The target is a DUF2164 domain-containing protein, a member of a family named for a domain of unknown function. The chain used here is short and may be one domain of a longer protein.

Target sequence: MKKLELTEERRVTLRGHLQTLFATEFNERLSDFRADDIIDLMIKTLGPAVYNQAVADVRAHLQGKLDDLDGEVWVEDSH

The binder is an antibody Fv, made of a heavy-chain variable domain and a light-chain variable domain. Residues are numbered sequentially along each chain as shown, not by an antibody numbering scheme.

Starting design: VH: QVQLQESGPGLVKPSETLSLTCSISGVSISSYEWSWIRQSPGKGLEWIGYIFSSGNTNYNPSLKSRLTISVDTSKNQFSLKITSVTAADTAVYYCASEKETKNSLEEYWGQGTPVTVSS VL: EIVLTQSPATLSVSPGGRASLSCRASQSVKFALSWYQQKPGQAPRLVIYGYSKRATDISPRFSGSRSGTDFNLTISRMQSGDFAVYFCQQSLFLPLTFGQGTKLEIK

A model of the two together, with the target as the first chain:
Amino acid sequence: MKKLELTEERRVTLRGHLQTLFATEFNERLSDFRADDIIDLMIKTLGPAVYNQAVADVRAHLQGKLDDLDGEVWVEDSH
Amino acid sequence: QVQLQESGPGLVKPSETLSLTCSISGVSISSYEWSWIRQSPGKGLEWIGYIFSSGNTNYNPSLKSRLTISVDTSKNQFSLKITSVTAADTAVYYCASEKETKNSLEEYWGQGTPVTVSS
Amino acid sequence: EIVLTQSPATLSVSPGGRASLSCRASQSVKFALSWYQQKPGQAPRLVIYGYSKRATDISPRFSGSRSGTDFNLTISRMQSGDFAVYFCQQSLFLPLTFGQGTKLEIK
Repeated sequence: MKKLELTEERRVTLRGHLQTLFATEFNERLSDFRADDIIDLMIKTLGPAVYNQAVADVRAHLQGKLDDLDGEVWVEDSH
Repeated sequence: QVQLQESGPGLVKPSETLSLTCSISGVSISSYEWSWIRQSPGKGLEWIGYIFSSGNTNYNPSLKSRLTISVDTSKNQFSLKITSVTAADTAVYYCASEKETKNSLEEYWGQGTPVTVSS
Repeated sequence: EIVLTQSPATLSVSPGGRASLSCRASQSVKFALSWYQQKPGQAPRLVIYGYSKRATDISPRFSGSRSGTDFNLTISRMQSGDFAVYFCQQSLFLPLTFGQGTKLEIK
């Protein structure tokens, strides 16, 4: 089973976004620890849905390419 | 052991810029959240501002128009600048660090550095 | 801005006695209340965070409690090292704010 993980750079960026949101919308301080908790929850709940949709989209695209290939490599039977 | 040490001029003239640096040893600056606090007889303890590991800052609104907090990760330092100072900015300035975990709060303070604003 | 009002301004307690310090917030700060101890010439030292959790190496003689927006710090069996100025601080709302302090002195 695939584990969904973020790079440190992306995690730090997401912390900043959450911290800005809390300061501007709720006038509240959001610690790095609590920002990470929110991020981890989203990875666990939202992450799989997005990932599986992306896989489905790629599979559909590749199937289309495979369908195109059938017409490209068809060889005329001489009988 | 984590150590924080403030450095900078102890005397600043009115209308000039107060500039302090906090040097950190024992931990990486990127692992903690950092703040500046000052203490004066007139206002007691006053939170100046906070900087997160992301580089985002939260400033006390009473100071924000004159305030910059920044980080230099290569030197493991963070700094404070307050422009256009007046006698009201005379205080002992502390840098502090904080790291929250599920079951604990790690907190470290520097020794403090007095800054006087005087002609 | 959240105002933290500490009382009394000065509290005199005999060694071995019991001190109770009060901090009232102008609105709910939930459980985001810390207590600091400060001795002359020193930086503040965290004693209690999360209104009732003791910081590292703080004696069980220190305890914190909350009733709504009213917070208390209790120090039992007062020792010489406990006489200091104590500040409460809220850490939920921006700007972060401190109370004005309570001086705890020898009776």

The site on the target combines a helical face with the loop that follows it. The helical face offers Val12, Arg15, Gly16, Gln19, Thr20, Ala23 and Phe26. The loop runs from Asn27 through Glu28, Arg29 and Leu30 to Ser31, and Asp32, Phe33 and Arg34 lie in the helical stretch beyond. It is a mixed surface: three arginines, two acids, and nonpolar patches between them.

In the starting design, the heavy chain covers the helical face and much of the loop. Heavy-chain Glu98 forms a salt bridge with target Arg29, and heavy-chain Glu100 forms one with target Arg34. Heavy-chain Glu33 hydrogen-bonds to the backbone of target Asp32, although the two acids also sit close together. The light chain adds a largely nonpolar group, Leu92, Phe93, Leu94 and Leu96, around target residues Ala23 to Arg29.

All of the structures and all of the binding outcomes described here are computed predictions; none has been measured. Each mutant is compared with the incumbent, the best design so far, and replaces it only if it is predicted to bind better.

## Trial 1: heavy-chain Phe52Trp

The first mutant carries a replacement in CDR-H2, Phe52Trp, and it is predicted to be tolerated, with binding about equal to the incumbent's. Phe52 lies against target Gln19 and Arg29. Trp52 keeps the Gln19 contact and gains a hydrogen bond to the backbone of target Leu30, but its packing against Arg29 is gone. The gain and the loss may roughly cancel. The starting design remains the incumbent.

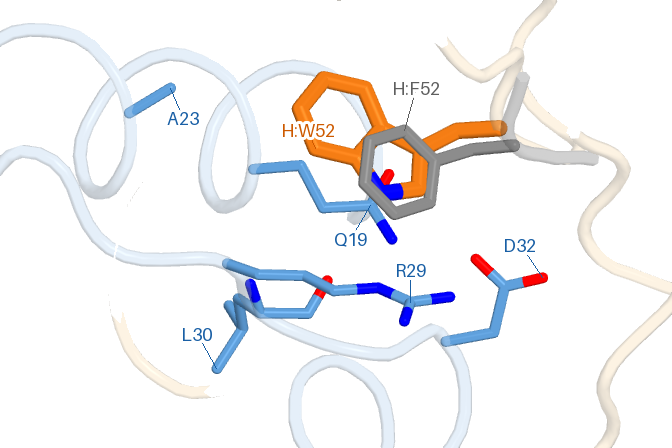
Close-up of heavy-chain Phe52Trp, with the old side chain in gray, the new one in orange, and target residues Gln19, Ala23, Arg29, Leu30 and Asp32 in blue. Dashes in these pictures mark polar contacts in a single prediction; a bond that most other predictions lack is treated as absent in the text.

## Trial 2: heavy-chain Asn58Ser

Asn58Ser, also in CDR-H2, is predicted to be harmless, neither better nor worse than the incumbent. Asn58 makes only a marginal contact with target Ala23, and the shorter Ser58 has no lasting contact with the target at all. Little is lost, probably because there was little to lose. The incumbent is unchanged.

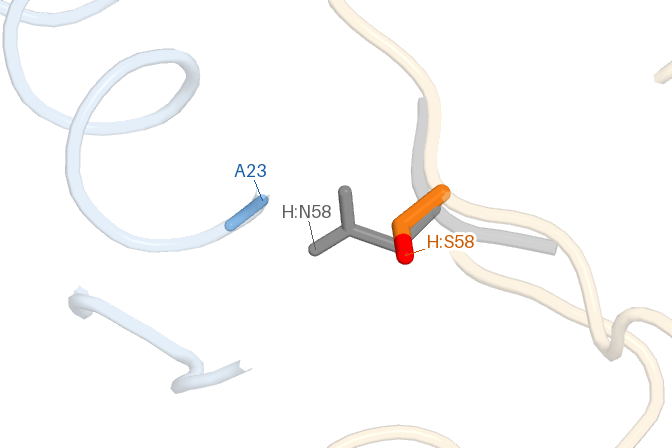
Close-up of heavy-chain Asn58Ser, with target residue Ala23.

## Trial 3: heavy-chain Lys102Ser

In CDR-H3, the Lys102Ser replacement is expected to make no real difference. Lys102 rests against the ring of target Phe33, and Ser102 still does so despite being smaller and uncharged. The lysine has no salt bridge with the target, so removing its charge breaks no listed interaction. The starting design stays in place.

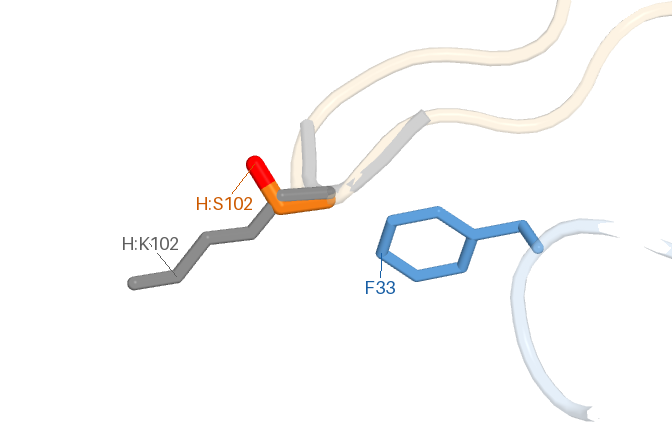
Close-up of heavy-chain Lys102Ser, with target residue Phe33.

## Trial 4: heavy-chain Phe52Arg

Back at position 52, Phe52Arg is predicted to be tolerated, again level with the incumbent. Like the tryptophan, Arg52 stays against target Gln19, hydrogen-bonds to the backbone of target Leu30, and gives up the packing on target Arg29. It also brings a positive charge close to that arginine, which is likely to be unfavorable. Elsewhere, heavy-chain Ser54 gains a contact with target Arg15, while heavy-chain Tyr50 loses its hydrogen bond to Arg29. The changes appear to balance, and the incumbent holds.

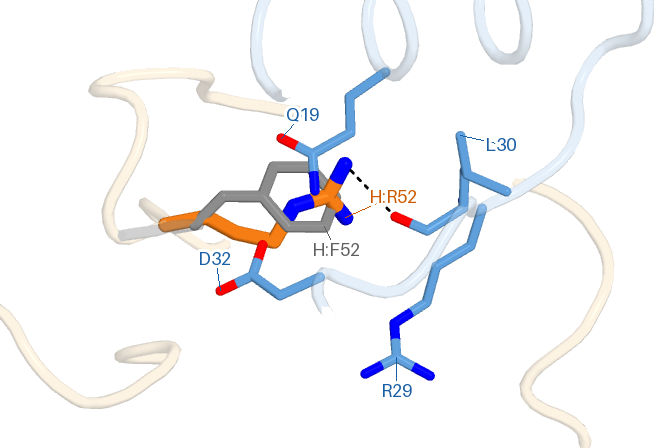
Close-up of heavy-chain Phe52Arg, with target residues Gln19, Arg29, Leu30 and Asp32.

## Trial 5: heavy-chain Glu100His

Glu100His, in CDR-H3, is predicted to be damaging. Glu100 does several jobs at once: it forms a salt bridge with target Arg34, hydrogen-bonds to target Ser31, and lies against Phe33 and Arg34. His100 keeps only the contact with Phe33. Losing a negative charge that pairs with an arginine is the likely reason for the worse prediction. The mutant is set aside.

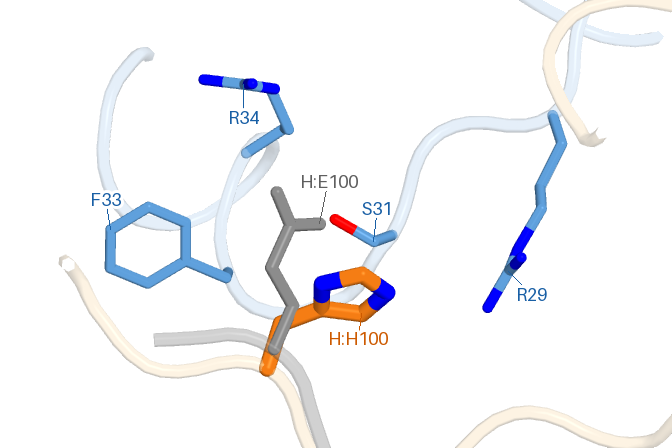
Close-up of heavy-chain Glu100His, with target residues Arg29, Ser31, Phe33 and Arg34.

## Trial 6: heavy-chain Asn56Val

Asn56Val, in CDR-H2, is expected to help, and this mutant becomes the new incumbent. On paper the replacement looks costly: Asn56 hydrogen-bonds to target Thr20 and to the backbone of target Gly16, and Val56 can do neither. It does keep the packing on Gly16. Two neighbors also gain contacts, heavy-chain Phe52 with target Leu30 and heavy-chain Ser54 with target Arg15. One possible reading is that a nonpolar side chain is easier to bury here than a polar one, but the contacts alone do not settle it.

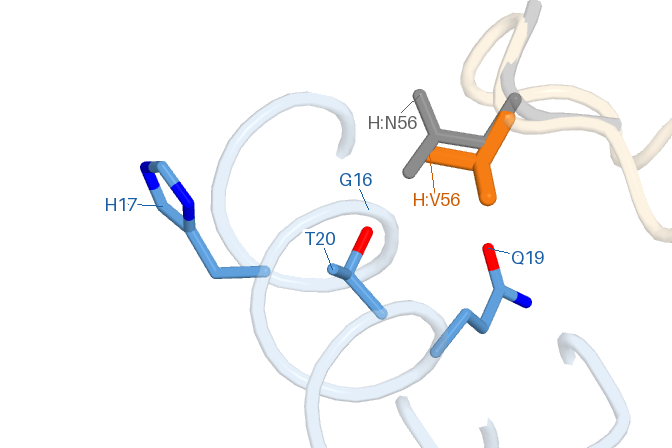
Close-up of heavy-chain Asn56Val, with target residues Gly16, His17, Gln19 and Thr20.

## Trial 7: heavy-chain Ser53Arg

Tested on the Val56 incumbent, Ser53Arg is predicted to destabilize the complex. Ser53, in CDR-H2, is small and hydrogen-bonds to both target Arg15 and target Asp32. Arg53 loses both bonds. It finds a new salt bridge with target Glu8, but its charge also sits close to that of Arg15, and heavy-chain Ser54 loses its own contact with Arg15. Repulsion between the two arginines probably contributes. The incumbent stands.

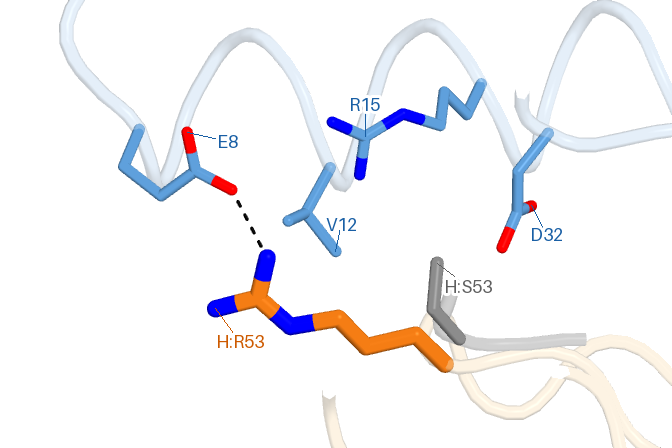
Close-up of heavy-chain Ser53Arg, with target residues Glu8, Val12, Arg15 and Asp32.

## Trial 8: heavy-chain Phe52Ile

Phe52Ile is expected to hurt. In the incumbent, Phe52 touches target Gln19, Arg29 and Leu30, whereas Ile52 reaches only Gln19. The losses spread to other residues: heavy-chain Glu33 no longer packs on target Ser31 and Asp32, and heavy-chain Ser54 leaves Arg15. Isoleucine is smaller than phenylalanine and has no aromatic ring, which may be why it covers less of the site. Phe52 is kept.

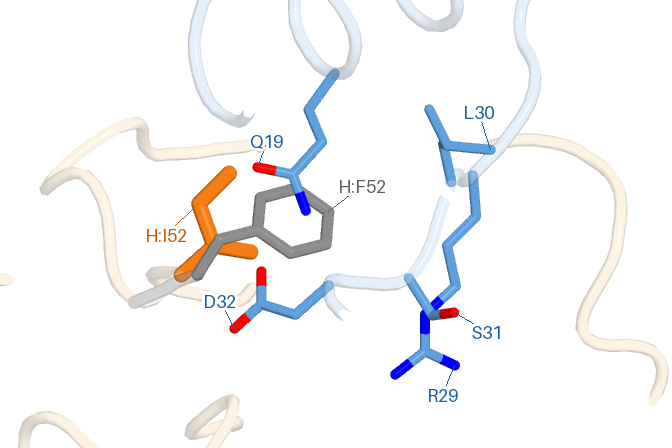
Close-up of heavy-chain Phe52Ile, with target residues Gln19, Arg29, Leu30, Ser31 and Asp32.

## Trial 9: light-chain Leu96Trp

Attention moves to CDR-L3, where Leu96Trp is predicted to bind worse than the incumbent. The direct contact looks unchanged, since both Leu96 and Trp96 pack on target Arg29. What disappears is a neighboring contact, light-chain Leu92 against target Glu28. The much larger tryptophan may crowd the loop, though the contacts offer only indirect support for that. The incumbent is retained.

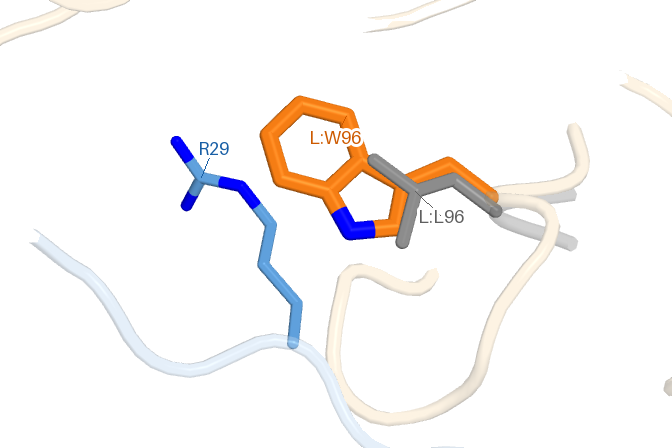
Close-up of light-chain Leu96Trp, with target residue Arg29.

## Trial 10: light-chain Leu94Lys

Leu94Lys, also in CDR-L3, is predicted to be harmful. Leu94 nestles against target Ala23, Asn27, Glu28 and Arg29, while its backbone hydrogen-bonds with Asn27. Lys94 keeps the backbone bonds and the packing on Asn27 but loses the other three contacts, and no salt bridge with Glu28 appears in return. Heavy-chain Ser53 also loses its hydrogen bond to target Arg15. A charged side chain is probably a poor substitute for a nonpolar one in this spot. The mutant goes no further.

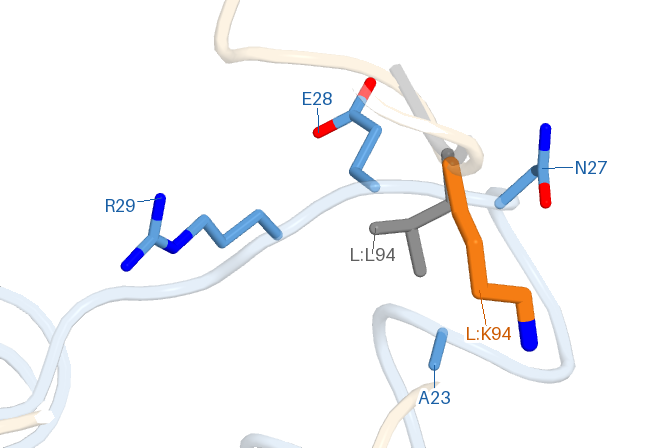
Close-up of light-chain Leu94Lys, with target residues Ala23, Asn27, Glu28 and Arg29.

## Trial 11: heavy-chain Glu100Asn

A second replacement at position 100, Glu100Asn, is predicted to be damaging, as the histidine was. Asn100 still rests against target Phe33, but the salt bridge with target Arg34 and the hydrogen bond to target Ser31 are both missing. Asparagine is polar but uncharged, so polarity alone does not seem to replace the glutamate. The incumbent keeps Glu100.

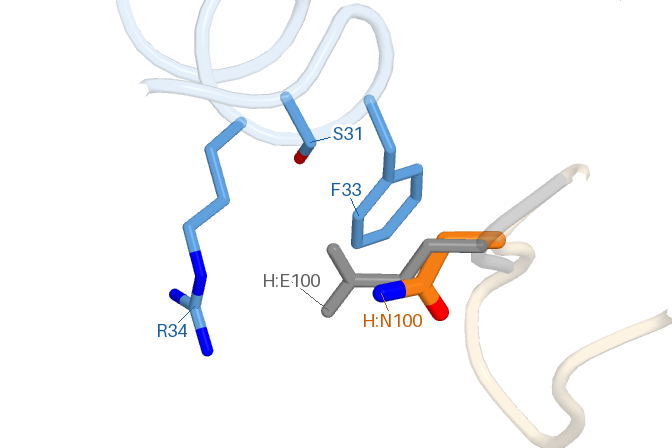
Close-up of heavy-chain Glu100Asn, with target residues Ser31, Phe33 and Arg34.

## Trial 12: heavy-chain Ser54Met

Ser54Met, in CDR-H2, is expected to hurt binding. In the incumbent, Ser54 packs on target Arg15 and hydrogen-bonds to target Gln19. Met54 gives up both and settles against target Val12 instead. Several neighbors lose contacts too: heavy-chain Phe52 and light-chain Leu94 with target Arg29, and heavy-chain Ser53 with Arg15. The bulkier side chain may disturb its surroundings more than its new nonpolar contact repays. The incumbent remains.

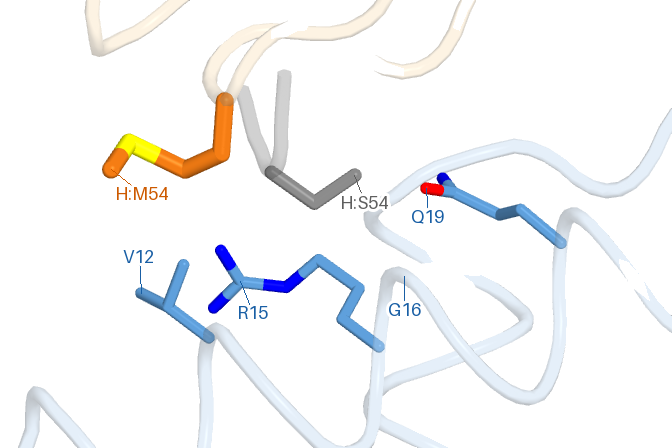
Close-up of heavy-chain Ser54Met, with target residues Val12, Arg15, Gly16 and Gln19.

## Trial 13: heavy-chain Thr101Ser

Thr101Ser, in CDR-H3, is predicted to be harmless. Thr101 only grazes target Phe33, and Ser101, slightly smaller and still polar, does the same. With so little contact on either side of the change, a level result is unsurprising. The incumbent carries on.

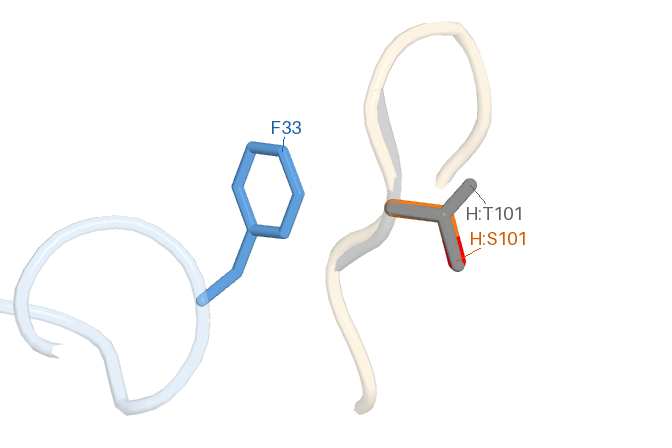
Close-up of heavy-chain Thr101Ser, with target residue Phe33.

## Trial 14: light-chain Ser91Ala

In CDR-L3, Ser91Ala is predicted to be tolerated. Both the serine and the alanine have just a slight contact with target Arg29. The serine makes no listed hydrogen bond to the target, so its hydroxyl group appears dispensable. There is no change of incumbent.

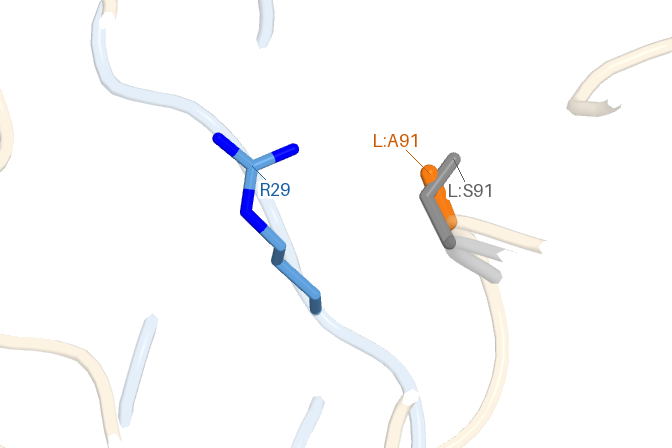
Close-up of light-chain Ser91Ala, with target residue Arg29.

## Trial 15: light-chain Leu96Val

Leu96Val is expected to leave binding about where it was. Leu96 packs on target Arg29, and the smaller Val96 has no lasting contact with the target. The contact can therefore be lost without a clear predicted cost, perhaps because several other binder residues also hold Arg29. The incumbent keeps its leucine.

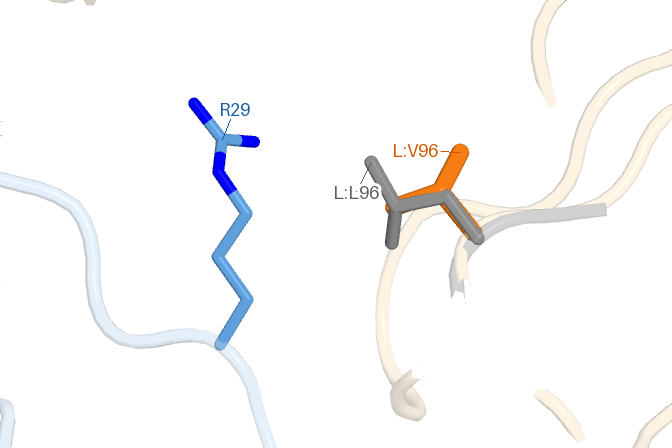
Close-up of light-chain Leu96Val, with target residue Arg29.

## Trial 16: heavy-chain Thr101Leu

Thr101Leu is predicted to be harmless, just as the serine was. Leu101 is larger and nonpolar, yet it too only brushes target Phe33. The added bulk seems to find nothing to press against. The incumbent is still the Val56 design.

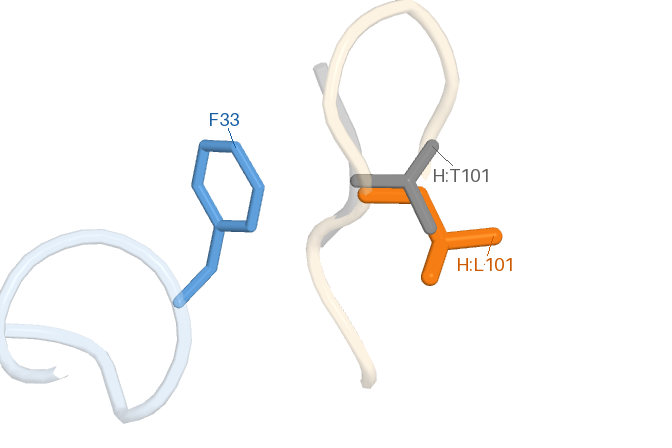
Close-up of heavy-chain Thr101Leu, with target residue Phe33.

## Trial 17: heavy-chain Phe52Tyr

Phe52Tyr is predicted to be advantageous, and the mutant becomes the incumbent. Tyr52 keeps every contact that Phe52 has, with target Gln19, Arg29 and Leu30, and adds a hydrogen bond to the backbone of Leu30. Tryptophan and arginine, tested in the starting design, gained that bond but lost the packing on Arg29. Keeping the aromatic packing while adding a polar group is the likely advantage.

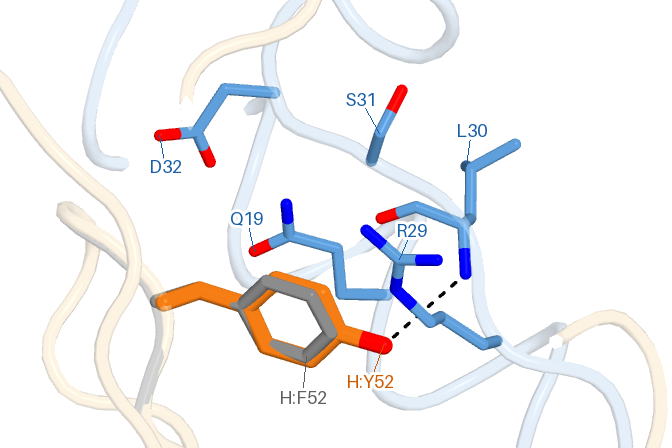
Close-up of heavy-chain Phe52Tyr, with target residues Gln19, Arg29, Leu30, Ser31 and Asp32.

## Trial 18: heavy-chain Tyr50Leu

Tyr50Leu, in CDR-H2, is predicted to stabilize the complex, and it takes over as the incumbent. Tyr50 both packs on target Arg29 and hydrogen-bonds to it, while Leu50 keeps only the packing. The lost bond seems dispensable, and a compact nonpolar side chain may simply suit this position better. The contacts do not show where the gain comes from.

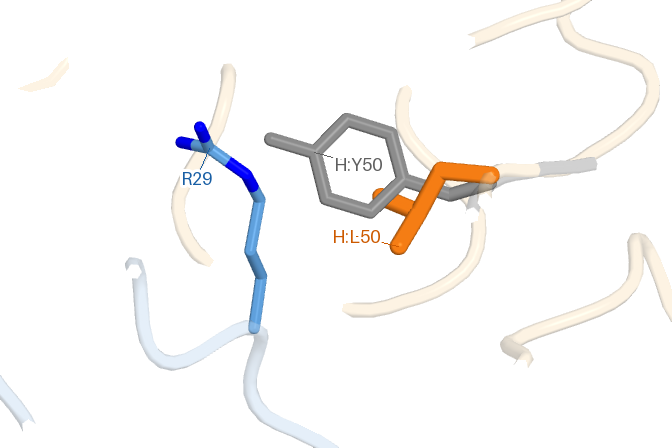
Close-up of heavy-chain Tyr50Leu, with target residue Arg29.

## The best design

The best design carries three heavy-chain replacements, Asn56Val, Phe52Tyr and Tyr50Leu, and its light chain is unchanged.

Best design: VH: QVQLQESGPGLVKPSETLSLTCSISGVSISSYEWSWIRQSPGKGLEWIGLIYSSGVTNYNPSLKSRLTISVDTSKNQFSLKITSVTAADTAVYYCASEKETKNSLEEYWGQGTPVTVSS VL: EIVLTQSPATLSVSPGGRASLSCRASQSVKFALSWYQQKPGQAPRLVIYGYSKRATDISPRFSGSRSGTDFNLTISRMQSGDFAVYFCQQSLFLPLTFGQGTKLEIK

It is predicted to bind far better than the starting design, and its modelled interface is a confident one. Heavy-chain Glu33 now also forms a salt bridge with target Arg29, a gain that cannot be assigned to any single replacement.

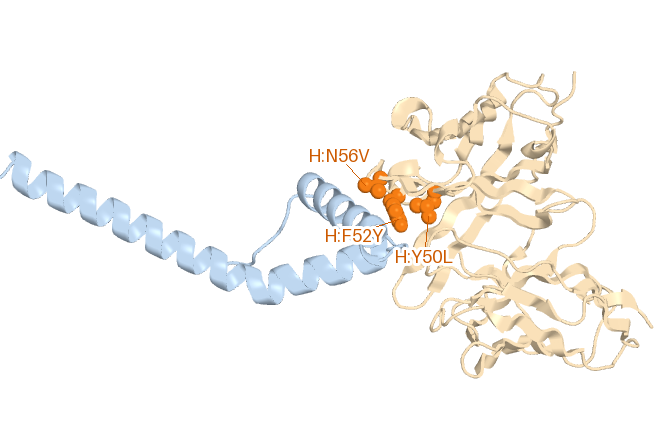
The whole final complex, with the target in pale blue, the binder in pale orange, and the side chains that differ from the starting design shown as orange spheres.

## What this target wants from a binder

The predictions favor acids facing the target's arginines. Heavy-chain Glu100 is the best-tested case: both uncharged or weakly charged substitutes, histidine and asparagine, lose the Arg34 salt bridge and are predicted to bind worse. Heavy-chain Glu98 and Glu33 pair with Arg29 in the final model, but neither was varied, so their importance is only inferred.

At heavy-chain position 52, they favor an aromatic side chain that also carries a polar group. Tyrosine does best, tryptophan and arginine are level with the original phenylalanine, and isoleucine is worse. Compact nonpolar side chains are favored at heavy-chain positions 50 and 56, even at the cost of hydrogen bonds, though each conclusion rests on one replacement.

Heavy-chain Ser53 and Ser54 are best left small and polar beside Arg15, with the same caution: only arginine was tried at the first and only methionine at the second. A positive charge near Arg15 is a particular risk. On the light chain, Leu94 should stay nonpolar as far as its single test shows, and position 96 accepts valine but not bulky tryptophan.

Heavy-chain positions 58, 101 and 102 and light-chain position 91 tolerate the changes tried, so they offer freedom more than predicted gain. The broader lesson is that counting hydrogen bonds is a poor guide here. The predictions favor keeping the packing and the well-placed charges first, then adding a polar contact where it costs neither.